# Refining a minibinder against hydrogenase maturation protease

The target is a hydrogenase maturation protease from an Acidobacteriota bacterium.

Target sequence: MEEPPDERAKLLVIGVGNRHGGDDALGLAAVEGLRGRTPKHVTLAEHSADGARLMECWQGADAVILIDAASSGAQPGTIRRFDASTAALPSRVVRHSTHAFGAAEAIELARALNRLPSRIIVYGVEGRCFEAGFELSREAQSAIPAVIERVLDDIRMLRGVPNVTRGRGE

Its binding site combines helices and loops, with a hydrophobic patch bordered by charged side chains. The binder is a helical protein of 65 residues.

Starting sequence: MKSEEEEMKEFFEFLRELAEKNPERAEEYRRFEEAYEEFSRLFPSRESRREFREIVRDILEKELR

Predicted starting complex, target first:
């Protein structure tokens, strides 16, 4: 009935991490588990938490969901969901590397530059071990199905995210 | 070799110079000074602060083209 040309909001799901850093691969594994399970308007991406490239990746997206490992002292496998659209992330909600500008930093930089997507959700999943050469921990592996289902719920809830120019203040 | 304090001073001077040259965006550039200070409290790593300054400078220079 009203299926105009693909005018649905662009939604991007980004798995952030390092494939060879133990539980730091969690976001990448979650995105891999989403492959083939998302609607066509959803783009899946993998990134190393390089702040500038992360902002380039989400440029033009109406909504972004980030999935990243956390190292905050919570029990490994704990899933936290943050709506970063309206409030700054706690500084320990996502892991940052010893030398890299992390996802939390990128979000706050993007907010300051007025380049944050209108909807941005961050999933932080507590990891156990982040050393090179380690595989995903049991706790991280066990959390991935739950993270995936929560991301799929958000995708459904964000289907109607408007892409309209209502009252732009300019 | 420059200290971080000197690099930070140069970064703020860069933002203020842009504000002077682009009055219609001056409030935006002043906001970046405040954002840098808030960012520095949230993420106290010297490397994070340096990367903030470098990324912002790169983005703003590209916007001036």
């Amino acid at each position: 009935m009203e299926e105009p040309p693909d005018e649905r909001a662009k939604l991007l799901v980004i798995g952030v991490g390092n494939r060879h850093g133990g539980d730091d691969a969690l976001g990448l594994a979650a995105v891999e588990g989403l492959r083939g399970r998302t609607p066509k308007h959803v783009t899946l991406a993998e990134h190393s938490a390089d702040g500038a490239r992360l902002m380039e990746c989400w440029q033009g997206a109406d909504a972004v969901i980030l999935i990243d490992a956390a190292s905050s002292g919570a029990q490994p496998g704990t899933i936290r969901r943050f709506d970063a659209s309206t409030a700054a992330l706690p500084s320990r909600v996502v892991r940052h590397s010893t030398h890299a500008f992390g996802a939390a930093e990128a979000i706050e930089l993007a907010r300051a530059l007025n380049r944050l997507p209108s909807r941005i959700i961050v999933y932080g999943v507590e990891g156990r071990c982040f050393e090179a050469g380690f595989e995903l921990s049991r706790e991280a592996q066990s959390a991935i199905p739950a993270v995936i289902e929560r991301v799929l719920d958000d995708i459904r809830m964000l289907r109607g995210v408007p892409n309209v120019t209502r009252g732009r203040g300019e | 070799m420059k200290s971080e304090e000197e690099e930070m001073k140069e970064f703020f001077e860069f933002l203020r110079e842009l504000a002077e040259k682009n009055p219609e965006r001056a409030e935006e550039y002043r906001r970046f000074e405040e954002a840098y200070e808030e960012f520095s409290r949230l993420f106290p790593s010297r490397e994070s602060r340096r990367e903030f300054r470098e990324i912002v400078r790169d983005i703003l220079e590209k916007e001036l083209r």

On the target, A52, A100, F101, L109, A112 and L113 supply nonpolar surface, while R53, E56, E105, E108 and R115 supply charge. The binder meets this site with helices 2 and 3 and the loop between them.

All structures and effects described here are computed, not measured by experiment. Each trial mutates the best design so far, called the parent, and is compared with it.

## Trial 1: L42K and S48A

The predicted effect of L42K with S48A on binding is favorable. In helix 2, L42 only grazes target S91 and E108, whereas K42 rests against S91 and hydrogen-bonds to the backbone of target L89. In helix 3, A48 stays at the fringe of target F101 and E105, much like the serine. Lysine's polar tip may suit this loop edge, but the two effects cannot be separated. Both mutations are kept.

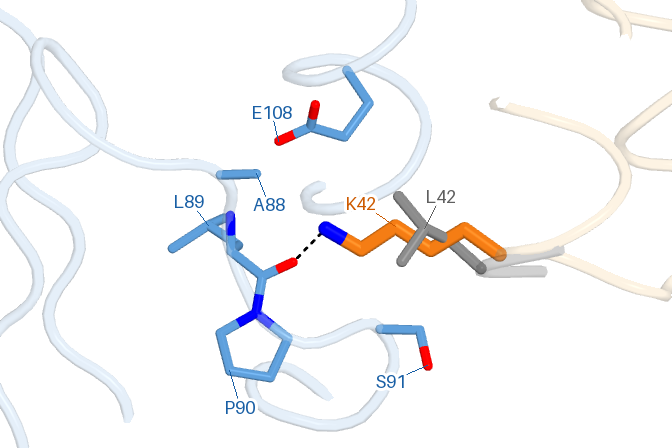
L42K beside target A88, L89, S91 and E108, with the old side chain gray, the new one orange and target residues blue. Throughout, dashed lines are the polar contacts of just the one model drawn; the text goes by what most predictions agree on, which may be fewer bonds.

## Trial 2: F32W, F43L, A48V and E51K

If the binder takes on F32W, F43L, A48V and E51K, its engagement is expected to be severely impaired. Loop residue F43 lies against target A104, E105 and E108, but leucine only brushes E105. W32 still meets target L113, V48 presses on target A100 and F101, and K51 trades target F101 for a salt bridge to D50. The binder shifts, and K42 and I55 lose contacts. Removing the ring at 43 is one plausible cause, and the parent is retained.

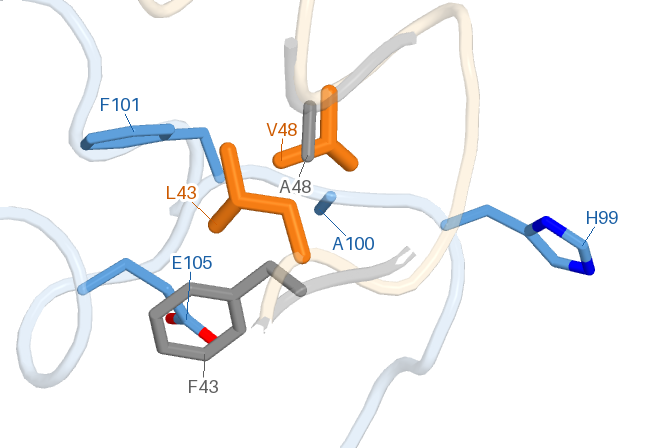
F43L and A48V near target H99, A100, F101 and E105, with the old binder superimposed on the new pose.

## Trial 3: E51I

The modelled outcome of E51I is an improvement. Both side chains reach from helix 3 to target F101, but isoleucine offers the ring a wholly nonpolar partner and probably avoids the cost of partly burying a charge. The gain comes even though binder K42 loses its contacts with target L89 and S91. E51I is carried forward.

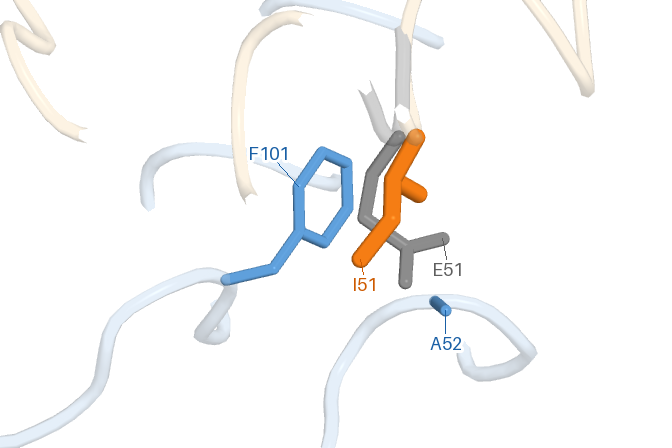
E51I with target A52 and F101.

## Trial 4: A35V

In silico, A35V should lower affinity for the target. Either residue in helix 2 sits against target A112, but with valine, binder F52 loses its own contact with A112, and binder D58 approaches the similarly charged target E56. The branched side chain may wedge open a close fit. Alanine stays.

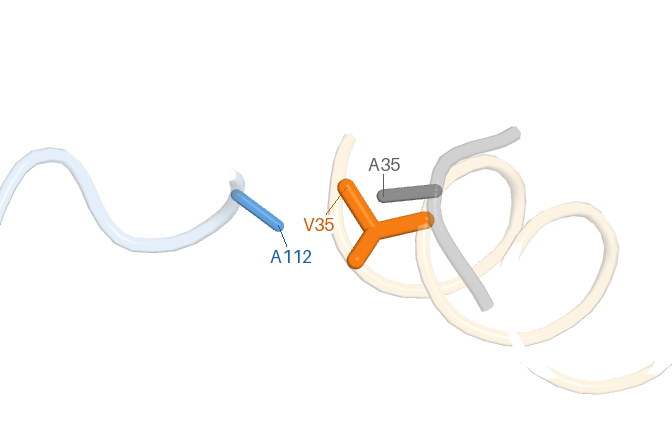
A35V opposite target A112.

## Trial 5: Y36E and I59H

Predicted affinity after Y36E and I59H stands above that of the parent. Position 36 in helix 2 makes no lasting target contact in either form. In helix 3, I59 leans on target R115, whereas H59 meets target L113, and the salt bridge from binder E63 to R115 disappears. These contacts do not clearly explain the gain. Both mutations join the parent.

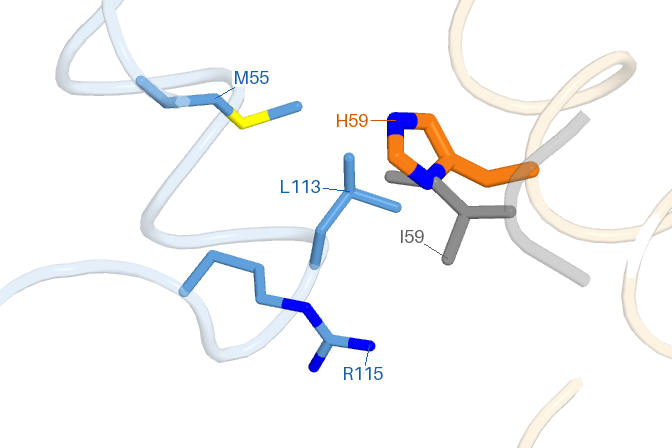
I59H among target M55, L113 and R115.

## Trial 6: A35V and E47F

For A35V with E47F, the computed verdict on binding is strongly unfavorable. V35 presses on target A112, which alanine only skims in this parent. In helix 3, F47 lies against target A100 just as glutamate does. Valine has already proved costly alone, but the contacts do not show why this loss is larger. Neither mutation is kept.

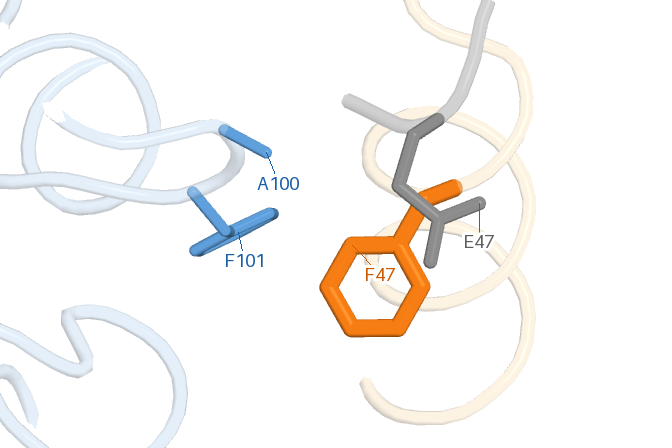
E47F beside target A100 and F101.

## Trial 7: K42N

With K42N, the binder's engagement is predicted to be greatly impaired. In this parent, K42 touches target A88 and forms a salt bridge with target E108. Asparagine makes neither contact and scarcely reaches target S91. It is probably too short to span the gap, and it also lacks the charge. Lysine remains.

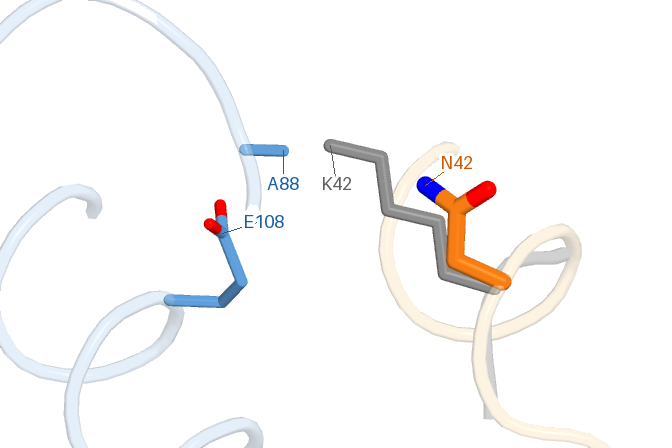
K42N with target A88 and E108.

## Trial 8: K9R and F12A

The computed outcome of K9R with F12A is essentially no change. Both positions lie in helix 1 and have no persistent contact with the target before or after mutation, which likely explains the indifference. The parent stays as it is.

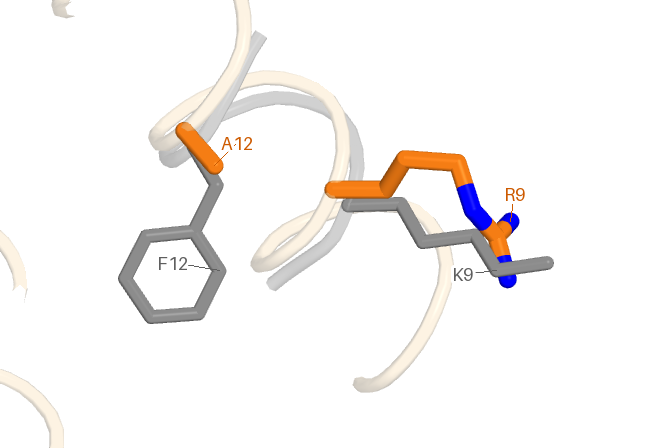
K9R and F12A, with no target residue near enough to be drawn.

## Trial 9: F12A, F32L, I55E and D58R

In silico, F12A, F32L, I55E and D58R together should raise affinity. A12 remains away from the interface. In helix 2, L32 contacts both target A112 and L113, where phenylalanine meets only L113. In helix 3, E55 preserves isoleucine's packing against target A52 and L109 and adds a salt bridge to target R53.

D58 has no steady partner, but R58 pairs with target E56 and lies along R53 despite their shared charge. Target R115 also gains a hydrogen bond from binder H59 and a salt bridge from binder E63. Better shape and charge matching may both contribute, and all four mutations are adopted.

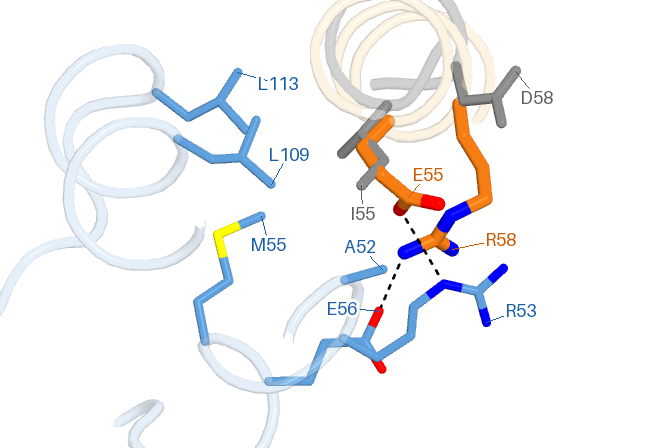
I55E and D58R facing target A52, R53, E56 and L109.

## Trial 10: L32F

After L32F, modelled affinity stands below that of the parent. This reversal isolates one mutation from trial 9. Phenylalanine keeps target L113 but gives up A112, while binder R58 loses its packing with target R53 and its salt bridge to E56. The smaller leucine appears to let the binder seat better, even at a distance, and it is retained.

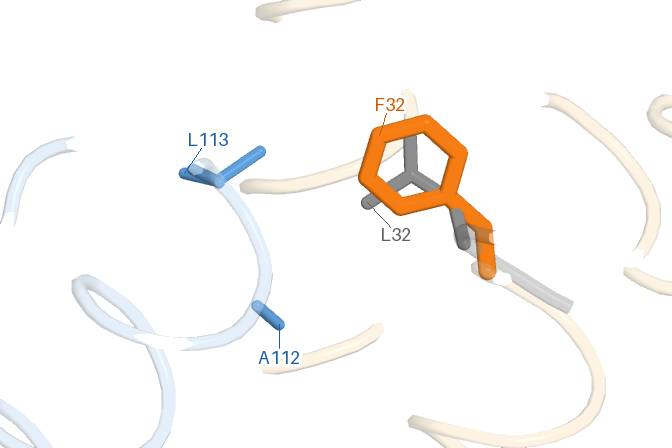
L32F beside target A112 and L113.

## Trial 11: F39Y and A48I

The predicted effect of F39Y with A48I is unfavorable. F39 in helix 2 rests on target E105 and E108. Tyrosine keeps both, reaches target L109 and hydrogen-bonds to the E105 backbone. I48 makes fuller contact than alanine with target F101 and E105. However, binder F43 loses target S91, and binder E47 loses target A100. The added bulk may gain contacts at its neighbors' expense. Both mutations are dropped.

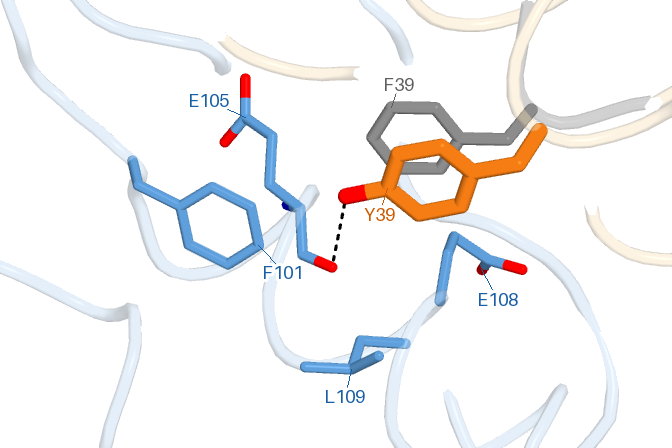
F39Y among target F101, E105, E108 and L109.

## Trial 12: A35V and A48N

If the binder acquires A35V and A48N, its engagement is expected to be much weaker. V35 still meets target A112. Where A48 makes only glancing contact, N48 sits against target F101 and hydrogen-bonds to E105 and the A100 backbone. Yet binder L32, E47 and E55 lose their packing with target L113, A100 and A52, respectively. Enlarging two small residues may hold the surfaces apart, outweighing the new hydrogen bonds. Both alanines stay.

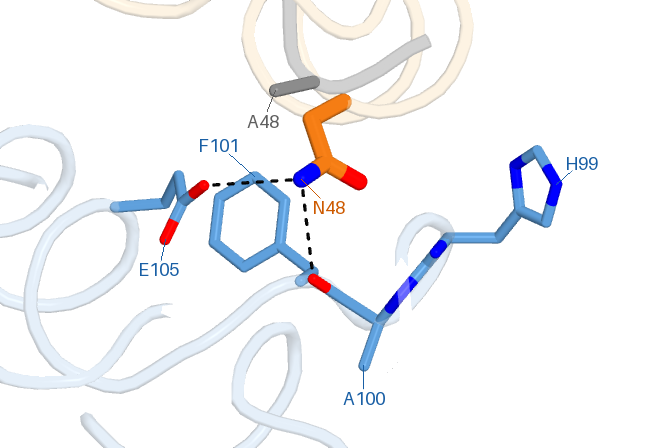
A48N near target H99, A100, F101 and E105.

## Trial 13: E5A and K42Q

The modelled outcome of E5A with K42Q is no appreciable change. Position 5 in helix 1 stays clear of the target. In this parent, K42 only brushes target A88 and S91, and glutamine makes similarly light contacts that extend to L89 and E108. Set beside K42N, this suggests that length may matter more than charge, although the parents differ. Neither mutation is adopted.

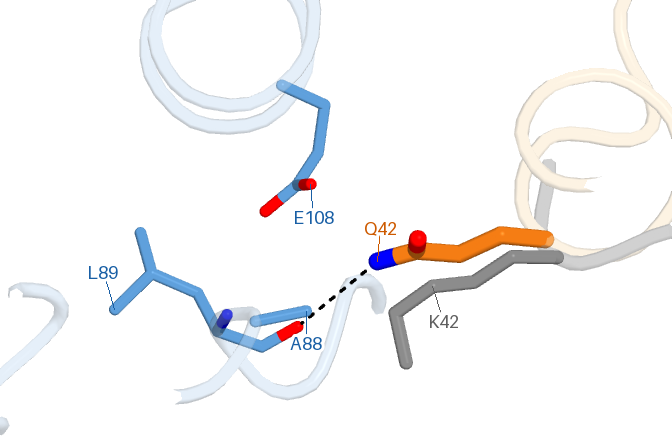
K42Q with target A88, L89 and E108.

## Trial 14: F39A

By computation, F39A should lower affinity. Alanine loses the ring's contacts with target E105 and E108, and binder F43 parts from target S91. Binder K42 gains a salt bridge to E108, but binder E55 approaches the like charge of target E56. The ring probably contributes by covering the nonpolar stems of E105 and E108. Phenylalanine is kept.

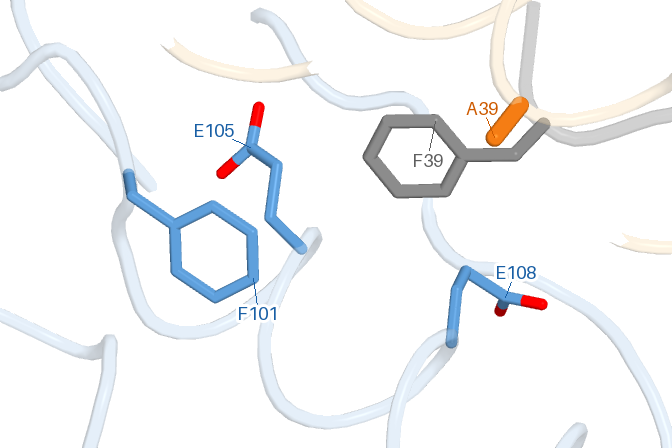
F39A opposite target F101, E105 and E108.

## Trial 15: E47R and E55Q

Predicted affinity after E47R and E55Q is about level with that of the parent. Position 47 contacts target A100 with either charge. Q55 keeps target L109 but loses A52 and the salt bridge to R53, and binder R58 and H59 each lose an interaction. The contacts do not explain why this costs so little, though the result suggests that the E55 salt bridge is dispensable. The parent is unchanged.

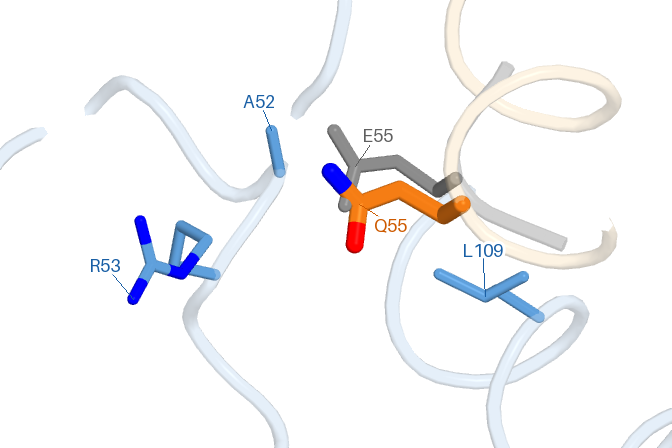
E55Q beside target A52, R53 and L109.

## Trial 16: I51R and E55K

For I51R with E55K, the computed effect on binding is strongly unfavorable. R51 still meets target F101 but brings a charge back to that ring. K55 retains only target L109, losing A52 and the salt bridge to R53, while binder R58 disengages from target R53 and E56. Clustering positive charges near R53 may repel this part of helix 3. Both mutations are discarded.

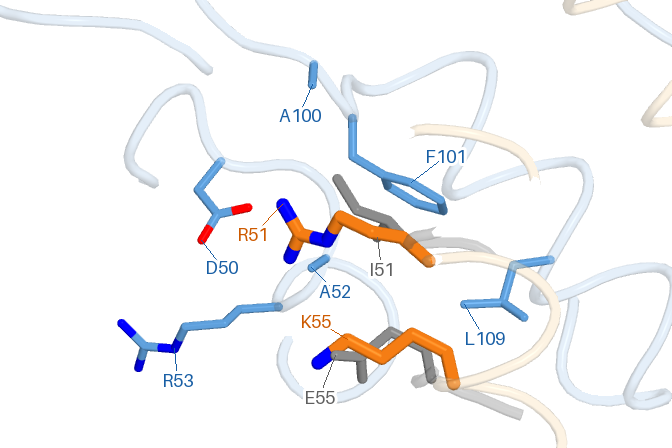
E55K and I51R with target D50, A52, R53, F101 and L109.

## The final design

The best design comes from trial 9 and is predicted to bind far better than the start. It carries F12A, F32L, Y36E, L42K, S48A, E51I, I55E, D58R and I59H.

Final sequence: MKSEEEEMKEFAEFLRELAEKNPERAEEYRRLEEAEEEFSRKFPSREARRIFREEVRRHLEKELR

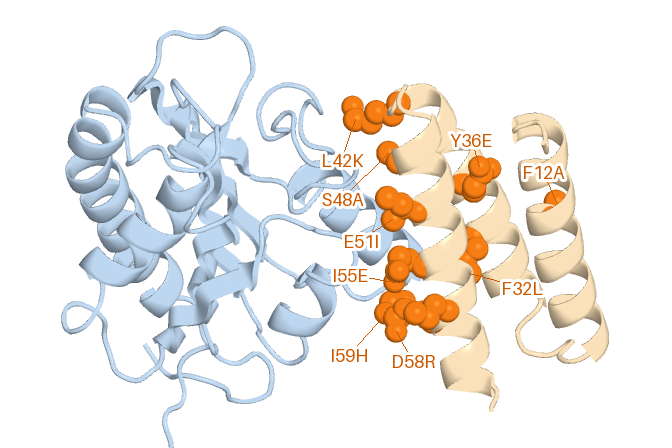
The final complex, with the target pale blue, the binder pale orange and side chains that differ from the start as orange spheres.

## What this target wants from a binder

The predictions favor a closely fitted hydrophobic core. Single mutations support leucine at binder position 32 against target A112 and L113, alanine at 35 against A112, phenylalanine at 39 across E105 and E108, and isoleucine at 51 on F101. Binder F43, F52 and V56 complete this surface, although none is tested alone.

Around the core, they favor a long polar side chain at 42, with binder E55, R58, H59 and E63 facing target R53, E56 and R115. Individual salt bridges appear less important than overall fit, since designs with glutamine at 42 or 55 hold level.

The predictions disfavor phenylalanine at 32, valine at 35, loss of the ring at 39 and asparagine at 42. Combined mutations also caution, less conclusively, against shrinking F43, enlarging A48 or placing positive charges at 51 and 55.